A binder for actin-related protein 2/3 complex subunit 5 from Triparma faces a problem of fit. The site is largely helical and mixes leucines, methionines and a tyrosine with small and polar residues, so a partner must bury nonpolar surface while accommodating the polar groups beside it. The structures here are predictions, and every binding outcome is computed from their interfaces rather than measured.

The target sequence: MSSEEEISAAVNARKGKVAGMLSGDKTSALRVALTDPPVTSKNPDTKAINCNTVGDVITAVGESDIDSVIEKLEMAECDILMKYIYKLLGDTSHSDKSGVMLKWHAKLLKKTGMGSIVRSMTDRKTV

The starting design, an 84-residue minibinder: SKSKLSKKIEKEYKKFQKQLRKSLKKRGSKSMEDIEKVIDNVKKAALKDPEYRPLFFELLKSILEALKELEEEEDDDDSDDDSQ

A model of the two together, with the target as the first chain:
């Protein structure tokens, strides 16, 4: 079990790695952002850093590329992404980007089906 | 007109709230409470910007269908699951 300090260090390292990848392969950036989500952290600020990291990637992807990125994700990654989309949609500080997040939601749902929404609504491990 | 579309948005939001409150009464999940916040934020965006309105209705439809599946699972398990 990782300490809060270890989780925070991992989340900040991931943020930096993802930022360096945004000018390149955004699929790889997204997969890194979805790695080892800080579900056991008790610090909301730590969780928010990784949520914002995911948000940075999905807003950097051009609309015409969303389908191809989603197609490359494993189903477990899709479930994590669905949780982040709901968290981002619920955050008023991102409300100017709700349209982008809604487009991701619709396209992701086509791949995952309703099960991903049900799991996002019922899973106790929160991102 | 805006008024007619705004009434449709409010009607679908009320259907969502009714179904969500049923699910919360049985479950009490924090994620379910967070879903209501999501819908409220997106509803506000859809009222301001017509571009988001089709996306809002798609989101609502998806969530309502997921809530319906949860209700059907609970009905199937309700007689068996009880208070384990």
């Amino acid at each position: 079990m990782s300490s809060e300090e270890e989780i925070s260090a991992a989340v900040n390292a991931r943020k930096g790695k993802v930022a360096g990848m945004l000018s390149g392969d955004k699929t790889s950036a997204l997969r890194v952002a979805l790695t080892d989500p800080p579900v056991t952290s008790k610090n909301p600020d730590t969780k928010a850093i990784n949520c914002n990291t995911v948000g940075d990637v999905i807003t950097a992807v051009g609309e015409s590329d969303i389908d191809s990125v989603i197609e490359k994700l494993e189903m477990a990654e899709c479930d994590i992404l669905m949780k982040y989309i709901y968290k981002l949609l619920g955050d008023t500080s991102h409300s100017d980007k709700s349209g982008v997040m809604l487009k991701w939601h619709a396209k992701l749902l086509k791949k995952t089906g309703m099960g991903s929404i049900v799991r996002s609504m019922t899973d106790r491990k929160t991102v | 007109s805006k008024s007619k579309l705004s009434k449709k948005i409010e009607k679908e939001y009320k259907k969502f709230q009714k179904q969500l409150r049923k699910s919360l009464k049985k479950r009490g999940s924090k994620s379910m409470e967070d879903i209501e916040k999501v819908i409220d934020n997106v509803k506000k965006a859809a009222l301001k910007d017509p571009e988001y309105r089709p996306l809002f209705f798609e989101l609502l439809k998806s969530i309502l269908e997921a809530l319906k599946e949860l209700e059907e699972e609970e009905d199937d398990d309700d007689s068996d699951d009880d208070s384990q």

The binder meets the site with its second and third helices. From helix 2, I35 and V38 lie against target Y86, and N41 hydrogen-bonds to the backbone of target L89 and G90. Helix 3 runs from Y52, on target G99, to L70, on target V118 and T122. Each step edits the running best, initially the starting design, and is compared with it.

The first step, L59V, is predicted to diminish binding. In helix 3, the leucine touches target L102 and H105, whereas valine keeps only H105. Nearby, binder S62 replaces E65 against target M114. The shorter side chain probably lacks the reach to cover both partners, and leucine stays.

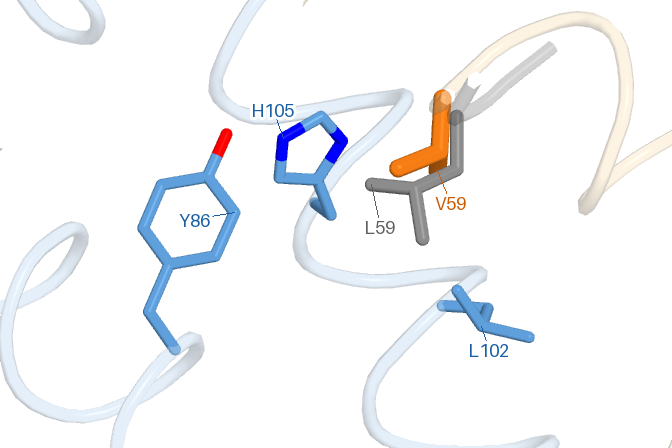
L59V with target Y86, L102 and H105; in the close-ups, the old side chain is gray, the new one orange and the target's residues blue. The close-ups each come from a single predicted structure, whose polar contacts are dashed; the text counts only contacts that most of the models share.

A66P is predicted to diminish binding sharply. The alanine sits in helix 3 against target I117, and with proline the binder has no reliable placement. Proline lacks the amide hydrogen needed for helical hydrogen bonding and may distort this stretch, so alanine is kept.

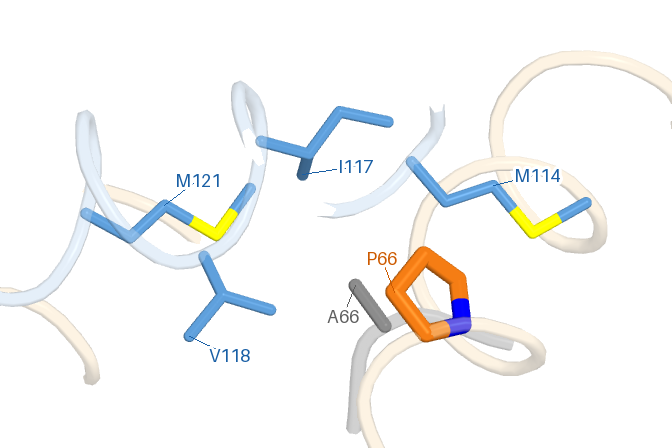
A66P with target M114, I117, V118 and M121.

With V42W, in helix 2, predicted binding diminishes. Valine touches target L102, and tryptophan extends to target L89 and S98 as well. Wider contact need not mean a better fit: the large ring may crowd the two surfaces. The edit is dropped.

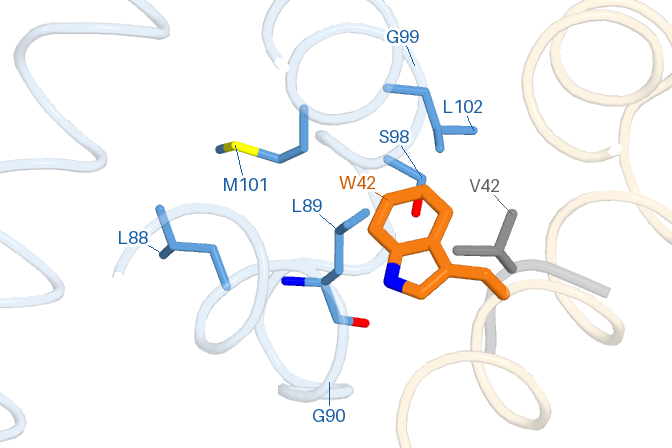
V42W with target L88, L89, G90, S98, G99, M101 and L102.

M32Y/E74G leaves predicted binding about the same and is not kept. Binder positions 31 and 32 both lose target M121, while Y52 gains a hydrogen bond to the backbone of target G99. Position 74 has no lasting contact either way. The methionine's contact seems dispensable, although the gain could mask a loss.

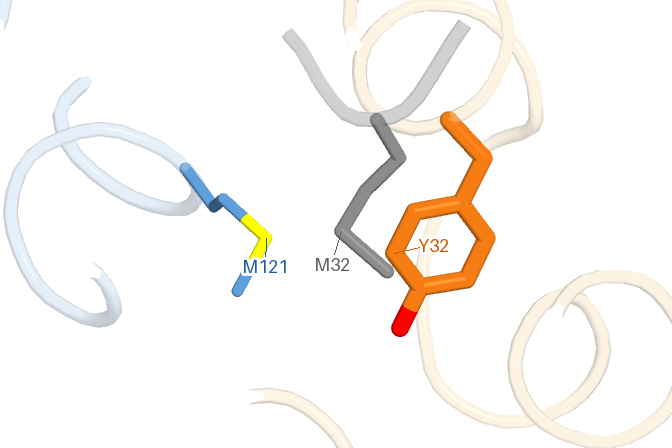
M32Y with target M121.

For L55G/L59T, the prediction is greatly diminished binding. These leucines, a turn apart in helix 3, share target L102 and reach target K103 and H105, respectively. The variant finds no dependable pose. Lost nonpolar surface and glycine's weak helix propensity could both contribute, and the leucines remain.

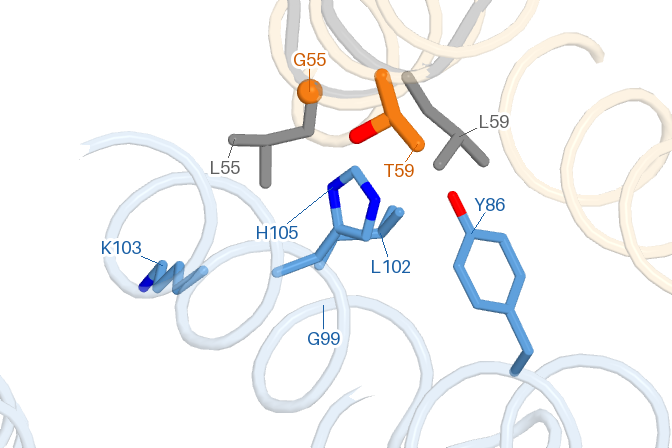
L55G/L59T, laid onto the earlier design's pose, with target Y86, G99, L102, K103 and H105.

E65Q makes little difference to predicted binding. Glutamate and glutamine both rest against target M114 from helix 3, suggesting that their shared carbon chain matters more than the charge. The running best is unchanged.

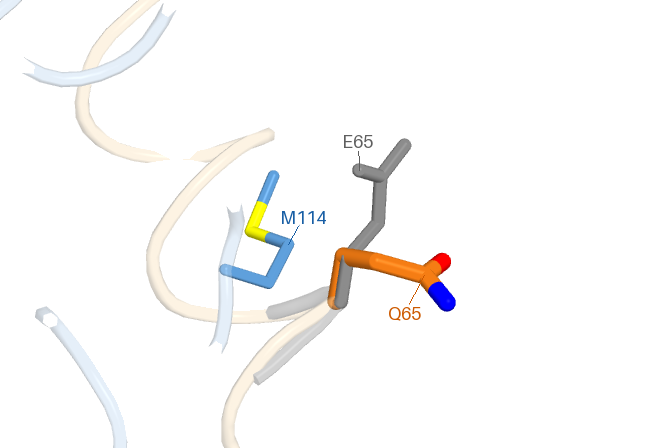
E65Q with target M114.

V42S is predicted to boost binding, and it gives a new running best. Serine still touches target L102. Binder K37 gains target G90, A66 gains target M121, and S62 takes over target M114 from E65, while binder S31 and I35 lose M121. Given the tryptophan result, a smaller side chain here may let the helices settle more comfortably.

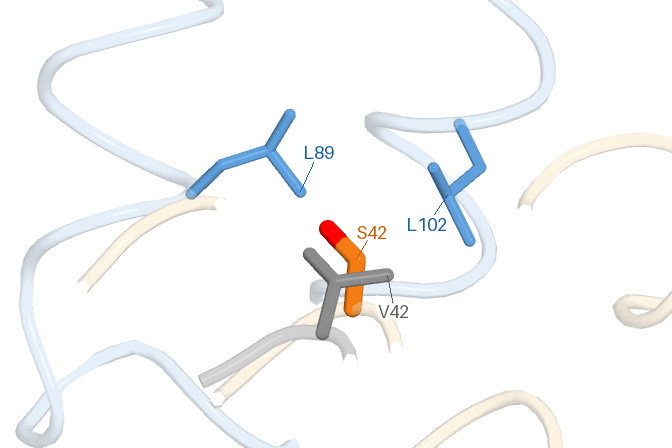
V42S with target L89 and L102.

L59R/L67F brings a steep fall in predicted binding and is discarded. In the running best, L59 touches target Y86, L102 and H105, and L67, two turns along, touches target M121. The variant has no trustworthy pose. Burying a charge at 59 could be costly, as could fitting a ring at 67, but the two effects cannot be separated.

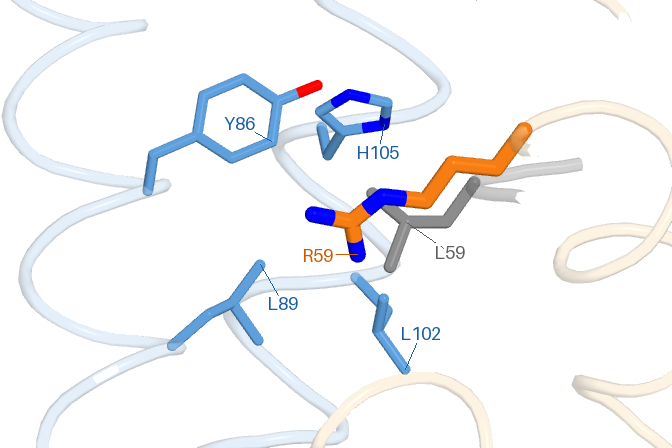
L59R with target Y86, L89, L102 and H105.

I35F boosts predicted binding and is carried forward. Where isoleucine now touches only target Y86, phenylalanine spans from helix 2 to both Y86 and target M121. Binder N41 gains a hydrogen bond to the backbone of target G90, although binder L59 and I63 lose Y86 and S42 eases away from target L102. Bridging the tyrosine and methionine plausibly outweighs those losses.

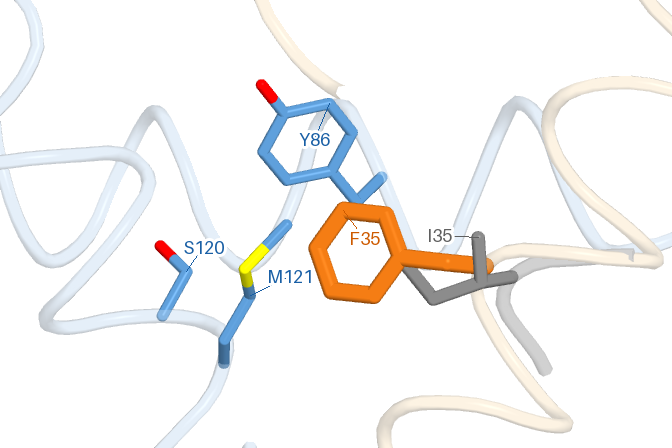
I35F with target Y86, S120 and M121.

S42F is predicted to diminish binding severely. Serine only grazes target L89 and L102, while phenylalanine presses on L89, and binder I63 regains target Y86. As with tryptophan, an aromatic ring adds contact yet fares worse, which points to limited room. Serine is retained.

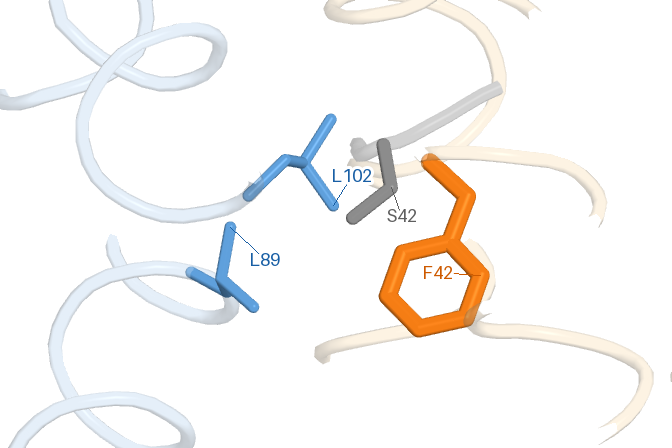
S42F with target L89 and L102.

After E51K/E69D, both in helix 3, predicted binding is essentially unchanged. Binder E51 forms a salt bridge with target K103 but lies near the like-charged target E63. Lysine trades both for proximity to the positive K103, so attraction and repulsion may partly cancel. Position 69 merely shifts from brushing target M114 to brushing target V118. Neither edit is kept.

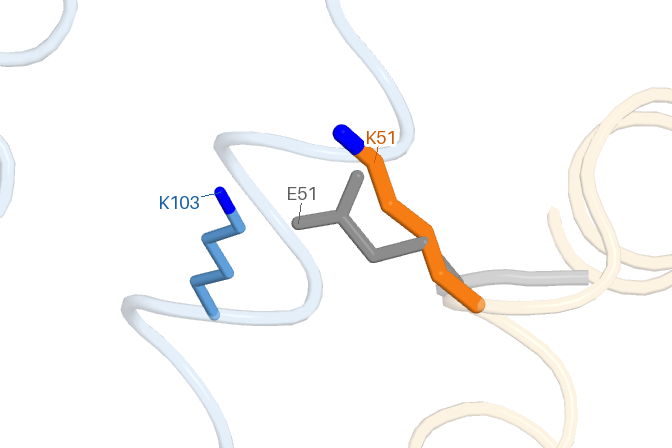
E51K with target K103.

L67H diminishes predicted binding, so leucine stays. Histidine preserves the contact with target M121, and binder I63 picks up target Y86, so the contacts alone do not explain the decline. A polar ring is probably a poorer partner for methionine than an aliphatic chain is.

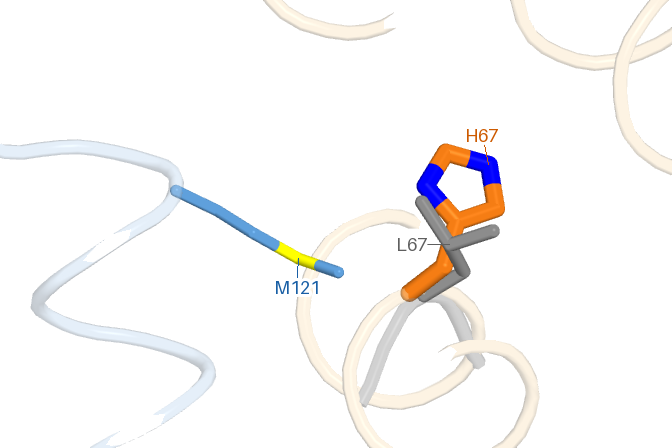
L67H with target M121.

With E58I, predicted binding holds about level. Both side chains lie on target A106 from helix 3, while binder L59 gains target Y86 and L70 gains target M121. Extra hydrophobicity apparently earns little at this position, and the edit is left behind.

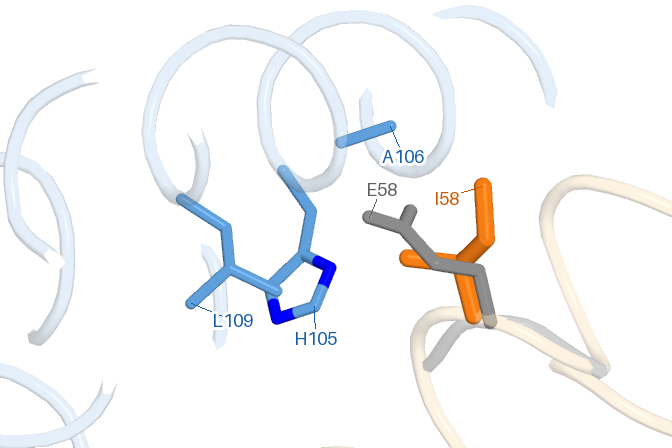
E58I with target H105, A106 and L109.

L59S/A66Y is predicted to diminish binding drastically. Beforehand, L59 covers target L102 and H105, and A66 fits against target I117 and M121. Afterwards, no convincing pose emerges. Serine may leave a gap and tyrosine may be too large, though either alone might account for the result. Both edits are dropped.

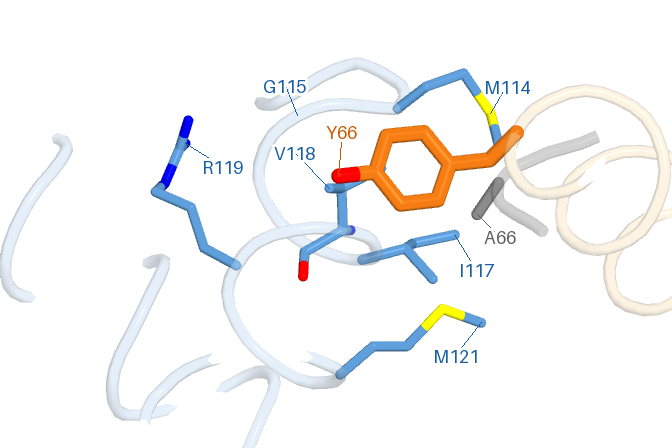
A66Y, laid onto the earlier design's pose, with target M114, G115, I117, V118, R119 and M121.

F35L has no appreciable effect on predicted binding. Leucine touches target Y86 and M121 just as phenylalanine does. Binder N41 loses its hydrogen bond to target G90, while binder S42, Y52 and L59 gain target L102, K103 and Y86, respectively. Spanning Y86 and M121 seems to matter more than aromaticity. Phenylalanine remains in the running best.

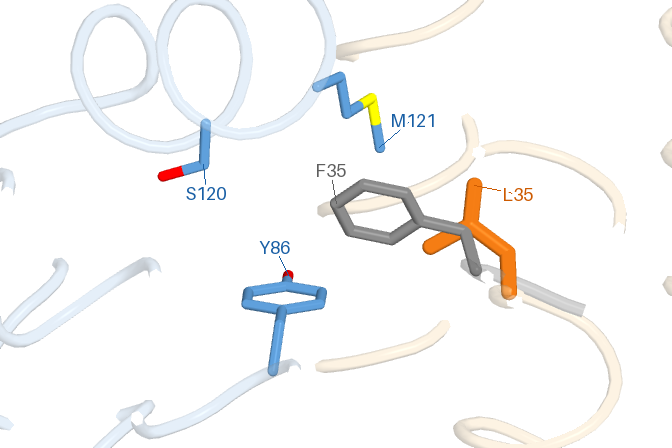
F35L with target Y86, S120 and M121.

G28P/A45V is predicted to boost binding greatly, and both edits are kept. In helix 2, alanine only skims target S98, whereas valine sits against it. Binder L59 gains target L89, while N41 loses its hydrogen bond to that residue's backbone and S62 leaves target M114. Position 28, in a loop, makes no sustained contact before or after. Valine may fill a gap and proline may stiffen the loop, but neither is tested alone.

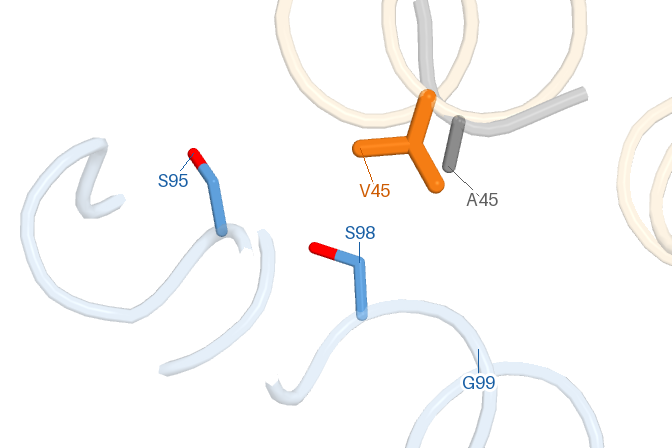
A45V with target S95, S98 and G99.

The best design overall carries G28P/I35F/V42S/A45V. It has a confidently modelled interface and is predicted to bind far better than the starting design.

Its sequence: SKSKLSKKIEKEYKKFQKQLRKSLKKRPSKSMEDFEKVIDNSKKVALKDPEYRPLFFELLKSILEALKELEEEEDDDDSDDDSQ

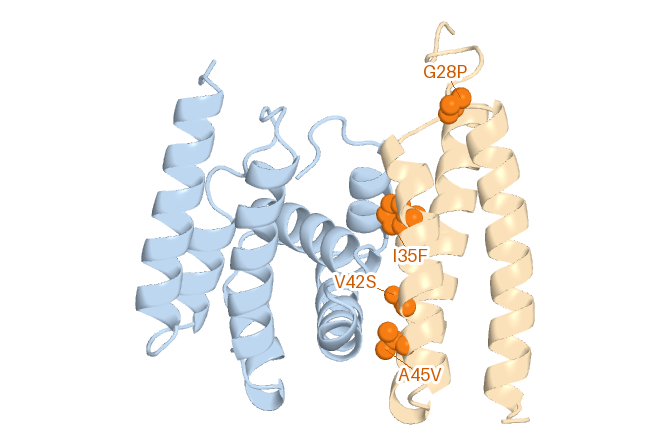
The whole final complex, with the target pale blue, the binder pale orange and the side chains that differ from the start as orange spheres.

For this target, the predictions favor nonpolar side chains matched in size to their places. On binder helix 2, position 35 suits phenylalanine or leucine bridging target Y86 and M121, and position 42 suits a small residue such as serine. V38 covers target Y86 and L89, and N41 bonds to the backbone of target G90, though neither is varied here. Valine at 45, against target S98, is favored in combination with proline at 28.

On binder helix 3, the models favor keeping leucines at 55 and 59 around target L102, alanine at 66 against target I117 and M121, and leucine at 67 against M121. The evidence for 55 comes only from a paired edit. Binder positions 32, 51, 58, 65, 69 and 74 appear tolerant of the changes tried. The predictions argue against aromatic bulk at 42, a shortened side chain at 59, proline at 66 and histidine at 67, even where the replacement keeps or adds contacts.